Sequence changes in a minibinder designed against a YdhG-like protein

The starting design is a 72-residue minibinder that sits with its third and fourth helices against strands and neighbouring loops of its target, a YdhG-like domain-containing protein from Bacteroidota. All structures, and the effect of every change, come from computational prediction and not from measurement.

Target sequence: MSSKNVTDFIANLDHPFKKEFLELRKVILENIPNGNEHIKWNAPSYQINDTDFLTFKLMPPKNIQLVFHRGAKVKEMPKDKLIEDAFGLLKWAANDRAVATFNSMEEVENLKFQLIETINKWVKAL

Starting binder sequence: SLSYEERVRAEIDRIVQLDLETAEKAIDRLVKRGVSISSLEYAAARAYNNNKYELADFVARRIEAVKEKQNQ

Here is the predicted structure of the unmutated complex.
Amino acid sequence: MSSKNVTDFIANLDHPFKKEFLELRKVILENIPNGNEHIKWNAPSYQINDTDFLTFKLMPPKNIQLVFHRGAKVKEMPKDKLIEDAFGLLKWAANDRAVATFNSMEEVENLKFQLIETINKWVKAL
Amino acid sequence: SLSYEERVRAEIDRIVQLDLETAEKAIDRLVKRGVSISSLEYAAARAYNNNKYELADFVARRIEAVKEKQNQ
């Protein structure tokens, strides 16, 4: 759903880390089999059951970040972090909101497995 | 001189820098004024890009509420 809108966004994207973004996008799409992709807050965002849970943060343009979250609806805050972050991939802003940062293609390649496992854990905890 | 939409966006730029409670009240005043969904979407994106995640979610909920009223 909405892949043409994302395709237009990508065609117009002028970002110093565009190659990293494209590789991360590929990883995400391969690992959310029943998810949807759309544009939210001027960045690609991914939904499970109509709830956004993973959204690119492309500004400021000094790296690529992925924000893990539980969407905008009011929910009871988990007592502890939503998932165990065994890899140290995430910097936590709240118990249900955390950020992964990628500063180079080398980091994307080196952290790919960790990202996939983190996506799987996050989706199971939604 | 600035257009109405440009004035609203400048107001939003200031709102995003406020503390959460004050910013939320200011967003609700904009909604009561009937600002466009496009202006509210600008607010959500500005909040998000400034790491104001709770404010971005608040604005997103207001956008959905406005859309639901327009469909009734």
């Amino acid at each position: 759903m909405s892949s043409k809108n994302v395709t237009d966004f990508i065609a117009n994207l002028d970002h110093p880390f565009k190659k990293e973004f494209l590789e991360l996008r590929k990883v995400i799409l391969e690992n959310i089999p029943n998810g949807n992709e759309h544009i939210k807050w001027n960045a690609p965002s991914y939904q499970i059951n109509d709830t956004d849970f993973l959204t690119f943060k492309l500004m400021p343009p000094k790296n690529i970040q992925l924000v893990f979250h539980r969407g905008a609806k009011v929910k009871e805050m988990p007592k502890d972090k939503l998932i165990e972050d065994a890899f140290g991939l995430l910097k936590w802003a709240a118990n249900d909101r955390a950020v992964a940062t990628f500063n180079s293609m080398e980091e994307v390649e080196n952290l790919k497995f960790q990202l996939i496992e983190t996506i799987n854990k996050w989706v199971k905890a939604l | 001189s600035l257009s109405y939409e440009e004035r609203v966006r400048a107001e939003i730029d200031r709102i995003v820098q406020l503390d959460l409670e004050t910013a939320e009240k200011a967003i609700d005043r904009l909604v009561k004024r009937g600002v466009s969904i496009s202006s509210l979407e600008y607010a959500a994106a500005r909040a998000y890009n400034n790491n104001k995640y709770e404010l971005a979610d608040f604005v997103a909920r207001r956008i959905e509420a406005v859309k639901e009223k327009q469909n009734q």

From the third helix, binder Y48 lies against target W41, T55, F56, K57 and V67 and hydrogen bonds to the backbone of T55 and F56. Binder A44, A45 and A56 also meet the loop residue W41. Binder N49 rests on target M59, and binder N51, between the helices, hydrogen bonds to target K57. On the fourth helix, Y53 contacts target V67, A93 and R97, while D57 touches target A72 and forms a salt bridge with R97. Binder R61 lies along target A72 and V74 and hydrogen bonds to the A72 backbone.

Each variant carries one change to the binder and is compared with the parent sequence, meaning the best design up to that point.

Changing R to W at position 61 gives a much poorer predicted binder. Tryptophan keeps the hydrogen bond to the backbone of target A72 and the contacts with A72 and V74, and it adds K73. These contacts do not explain the decline, though a rigid, uncharged ring may suit this loop less well than a flexible, charged chain.

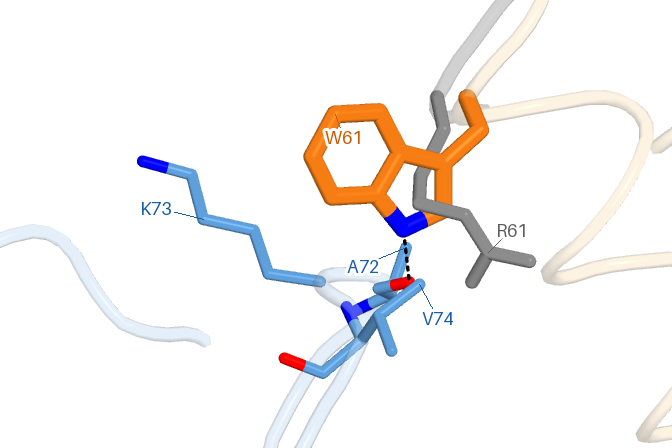
R to W at position 61 beside target A72, K73 and V74, with the old side chain gray, the new one orange and target residues blue. These views use one predicted model apiece and draw its polar contacts as dashes; a bond that most other predictions lack is treated as absent in the text.

With A to I at position 56, the variant is a much poorer predicted binder. Isoleucine still meets target W41, but binder Y48 loses target F56, binder N49 loses M59, and binder D57 loses A72. Losses on both helices suggest that the larger side chain pushes the binder out of place.

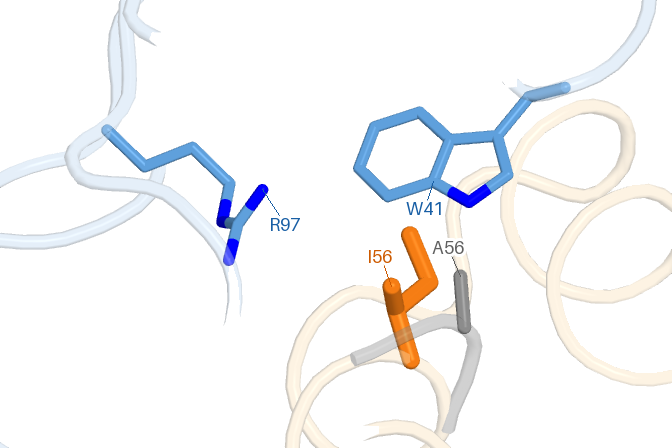
A to I at position 56, with target W41 and R97.

R to S at position 61 makes a poorer predicted binder. Serine has no consistent contact with the target, and binder D57 also comes away from target A72. The side chain is probably too short to reach the loop that arginine holds.

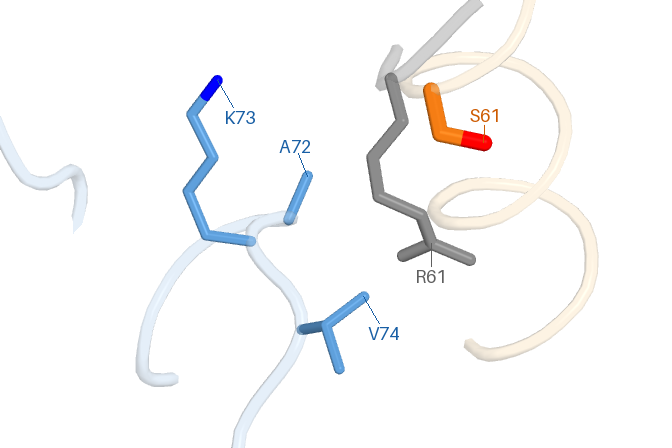
R to S at position 61, with target A72, K73 and V74.

The variant with R to Q at position 61 is a poorer predicted binder. Glutamine preserves both the packing and the backbone hydrogen bond at target A72, but gives up V74 and carries no charge. As with tryptophan, keeping the hydrogen bond is not enough to match arginine.

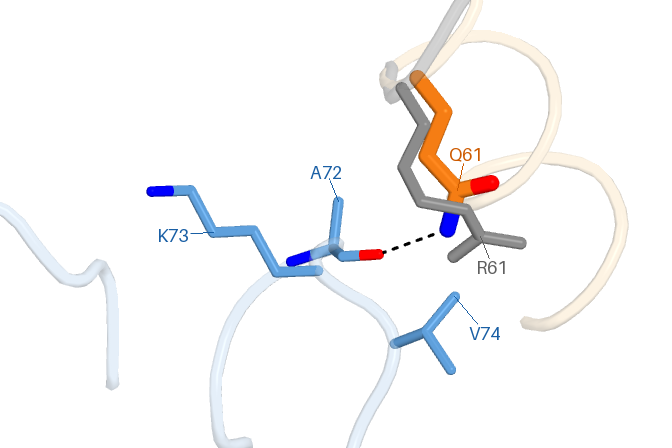
R to Q at position 61, near target A72, K73 and V74.

A to D at position 56 yields a much poorer predicted binder. No reliable binding arrangement emerges, so the new contacts cannot be described. Alanine lies against the indole ring of target W41, and a carboxylate there would plausibly be stripped of water without gaining a charged partner.

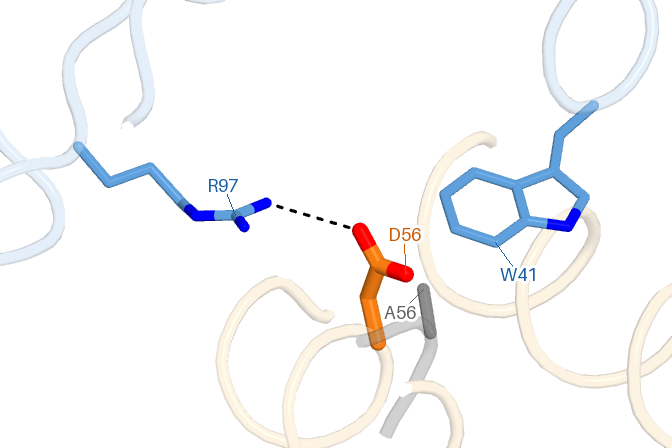
A to D at position 56, near target W41 and R97.

Changing A to T at position 45 gives a better predicted binder. Both residues pack against target W41, so the gain comes with no new partner. Threonine's extra methyl and hydroxyl groups may fit the surface beside the ring more closely. This variant becomes the parent sequence.

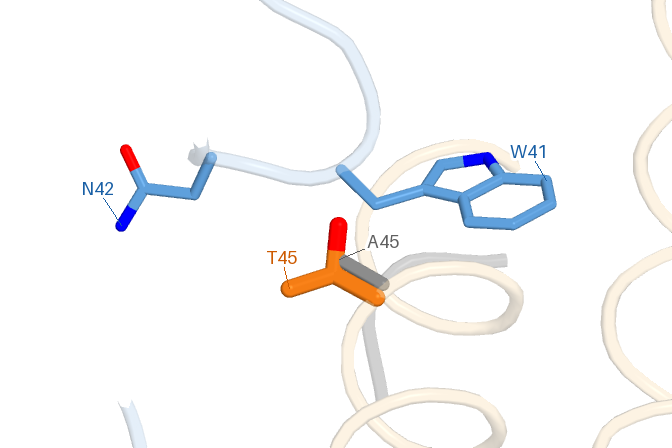
A to T at position 45, with target W41 and N42.

With R to I at position 61, the design is a poorer predicted binder. Isoleucine only grazes target A72 and V74, and the hydrogen bond to the A72 backbone is gone. A shorter, branched hydrocarbon has no donor group and seems to lack the reach needed here.

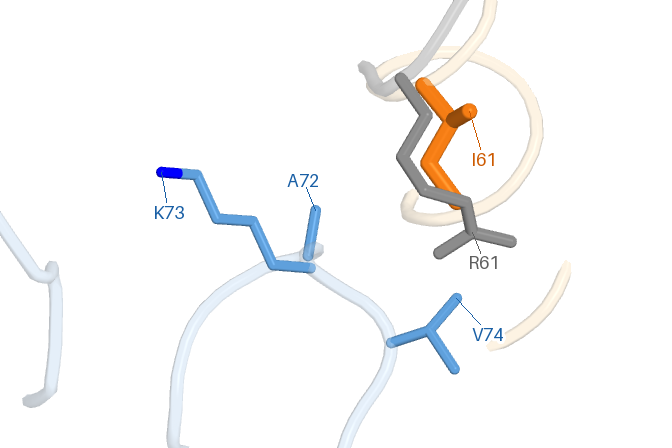
R to I at position 61, with target A72, K73 and V74.

A poorer predicted binder results from R to L at position 61. Leucine rests on target A72 but has neither the contact with V74 nor the hydrogen bond. Together with isoleucine, it suggests that nonpolar contact alone does not replace arginine's combination of length and a charged, hydrogen-bonding tip.

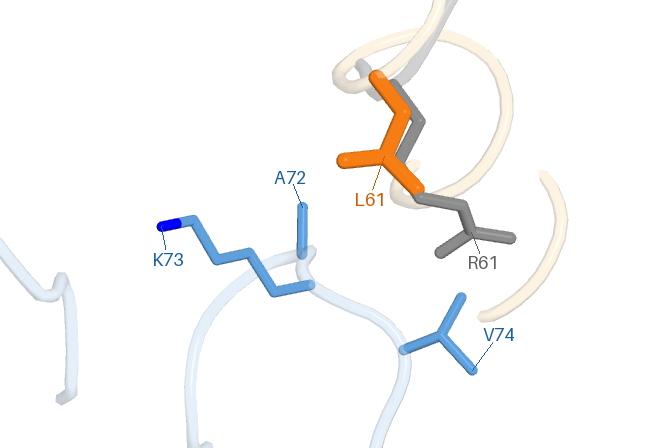
R to L at position 61, near target A72, K73 and V74.

Y to K at position 48 produces a much poorer predicted binder. In the parent sequence, tyrosine spans target W41, T55, F56, K57 and V67 and makes hydrogen bonds to the strand backbone. With lysine, the binder's placement is uncertain. Loss of the broad ring is a likely cause, and a positive charge near target K57 may add to the cost.

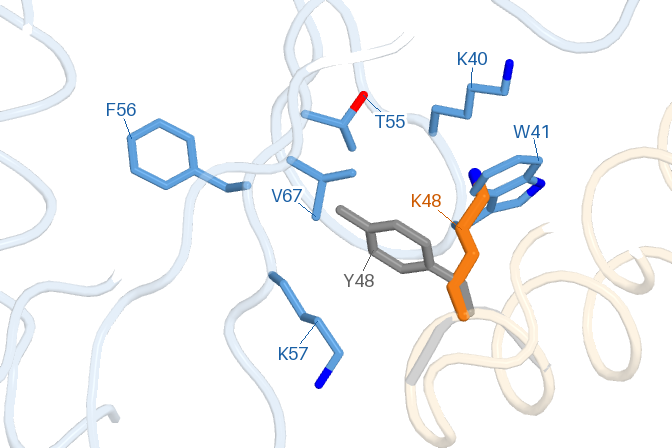
Y to K at position 48, laid onto the earlier design's pose, with target K40, W41, T55, F56, K57 and V67.

The variant carrying D to R at position 57 is a much poorer predicted binder. Aspartate touches target A72 and pairs with target R97, whereas the arginine variant has no dependable modelled position on the target. Reversing the charge probably turns that attraction into repulsion, although the added bulk could also matter.

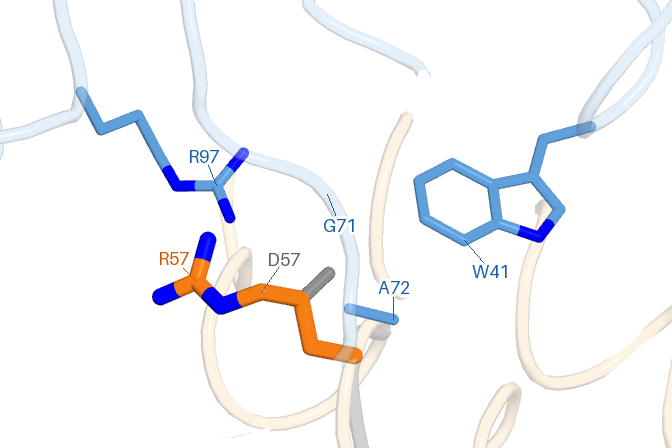
D to R at position 57, laid onto the earlier design's pose, with target W41, G71, A72 and R97.

N to Y at position 49 leads to a poorer predicted binder. In this parent sequence, asparagine contacts target M59 and hydrogen bonds through its backbone to target K57. Tyrosine packs on both and trades that bond for one to the backbone of target W41, while binder Y48 and Y53 gain hydrogen bonds to K57. The richer network leaves the decline unexplained and shows that added contacts need not improve a prediction.

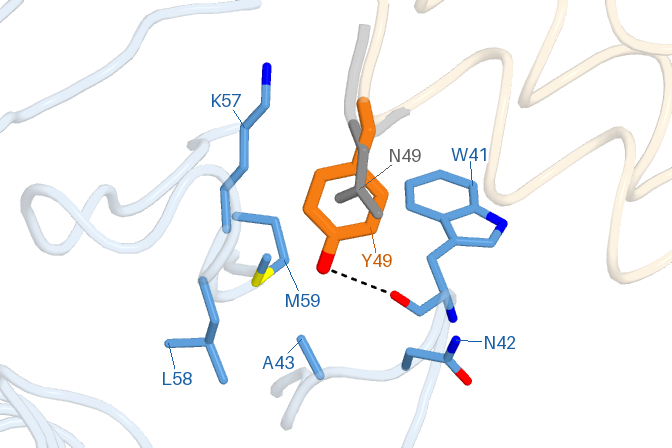
N to Y at position 49, with target W41, N42, A43, K57, L58 and M59.

Changing N to G at position 49 leaves a much poorer predicted binder. Glycine loses target M59 and the hydrogen bond to target K57, which it now scarcely brushes. Binder Y48 also loses target F56. Removing the side chain may loosen this end of the helix and unsettle the neighbouring tyrosine.

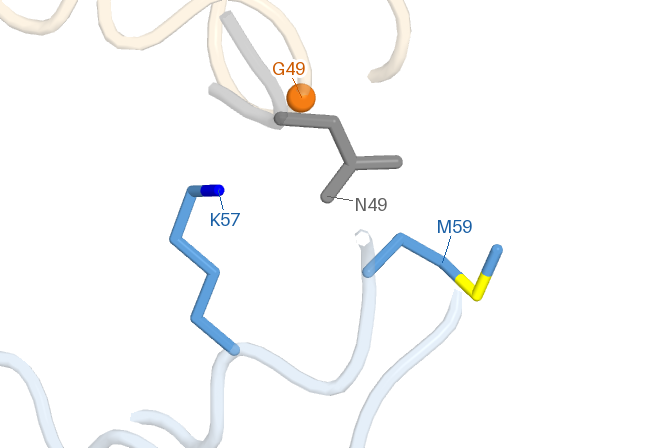
N to G at position 49, with target K57 and M59.

A to I at position 56, now in the parent sequence containing T45, gives a much poorer predicted binder. Isoleucine retains alanine's contact with target W41, and binder A60 gains target A72. However, binder Y53 loses target V67, binder D57 loses A72, and binder R61 loses its hydrogen bond to the A72 backbone. In both backgrounds, isoleucine appears to be accommodated at the expense of other contacts.

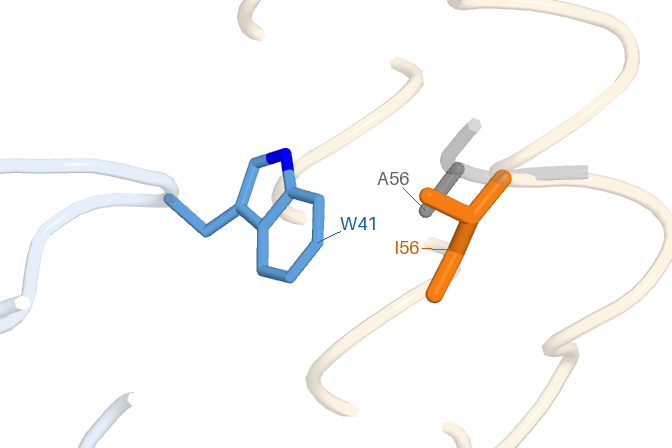
A to I at position 56, with target W41.

With Y to M at position 48, the variant is a much poorer predicted binder. No trustworthy complex is obtained in place of the one built around the tyrosine. Methionine is nonpolar and uncharged, so unwanted charge cannot account for both replacements tried here. The flat ring, the hydroxyl or both are probably needed against target W41 and the adjacent strands.

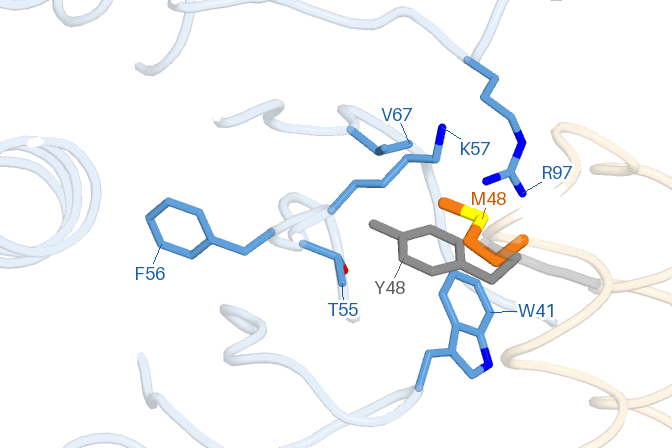
Y to M at position 48, with target W41, T55, F56, K57, V67 and R97.

A to T at position 56 makes a better predicted binder. Threonine keeps the contact with target W41, and binder A60 now packs on that residue too. Being smaller than isoleucine and lacking aspartate's charge, threonine may fill the available space without displacing its neighbours. The change joins T45 in the parent sequence.

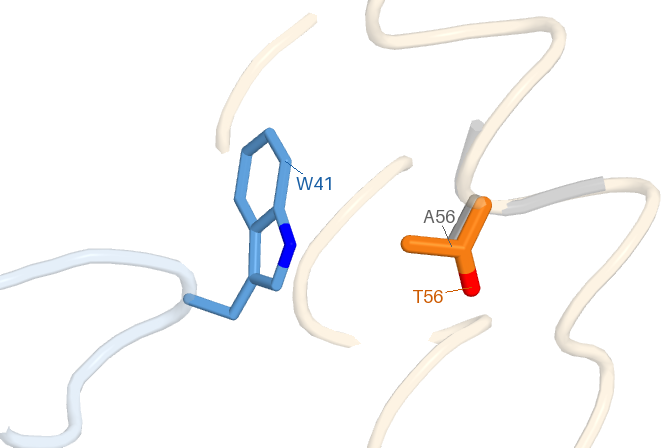
A to T at position 56, with target W41.

A better predicted binder results from A to G at position 44. Alanine packs against target W41, whereas glycine makes only glancing contact. Glycine usually weakens a helix, and the contacts alone do not account for the gain. One possibility is that removing the methyl group lets the indole ring settle more comfortably among the other binder residues. This change is also kept.

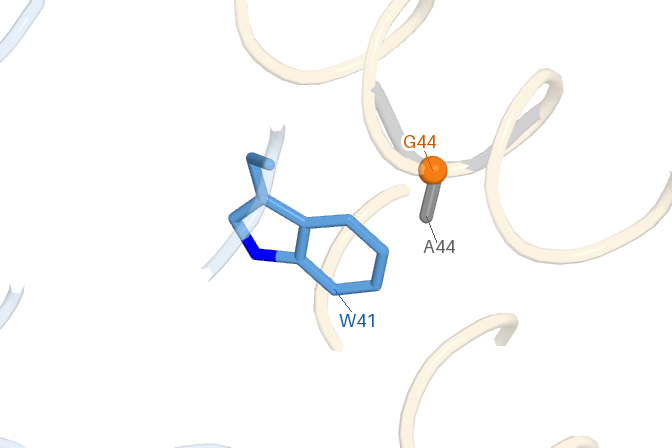
A to G at position 44, with target W41.

The best design overall combines A to G at position 44, A to T at position 45 and A to T at position 56. It is a much better predicted binder than the starting design, and its interface is modelled with confidence.

Final binder sequence: SLSYEERVRAEIDRIVQLDLETAEKAIDRLVKRGVSISSLEYAGTRAYNNNKYELTDFVARRIEAVKEKQNQ

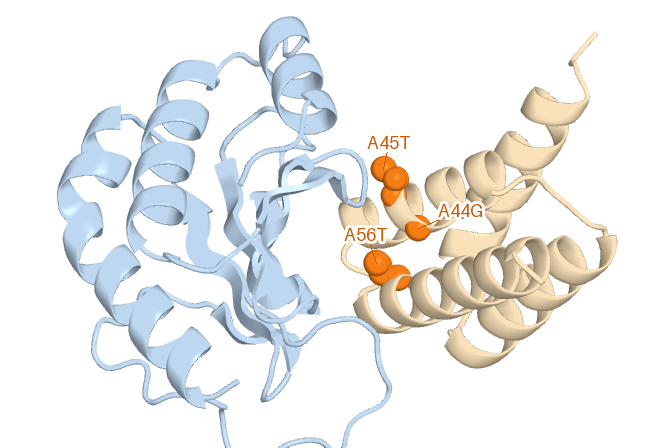
The whole final complex, with the target pale blue, the binder pale orange and side chains that differ from the start as orange spheres.

For this target, the predictions favor a close but uncrowded fit around its W41, where all three retained changes lie. In the final model, binder T45, Y48, T56, A60 and I63 pack against this residue, and T45 also reaches target N42. The preferred choices are glycine at binder position 44 and the compact, uncharged threonine at positions 45 and 56. At position 56, the bulk of isoleucine and the charge of aspartate are both best avoided.

The predictions also favor keeping the binder's other main contacts. Position 48 calls for tyrosine, which covers the target strands and hydrogen bonds to the backbone of T55 and F56, and neither lysine nor methionine stands in for it. Position 57 suits an acidic side chain facing target R97, with charge reversal strongly disfavored. Position 61 prefers the long, charged arginine along target A72 and V74 over every smaller, nonpolar or aromatic replacement tried. At position 49, the mid-sized asparagine beside target K57 and M59 does better than tyrosine and far better than glycine. Binder N51 and Y53 complete the modelled interface at target K57 and R97, respectively, but their preferences remain untested.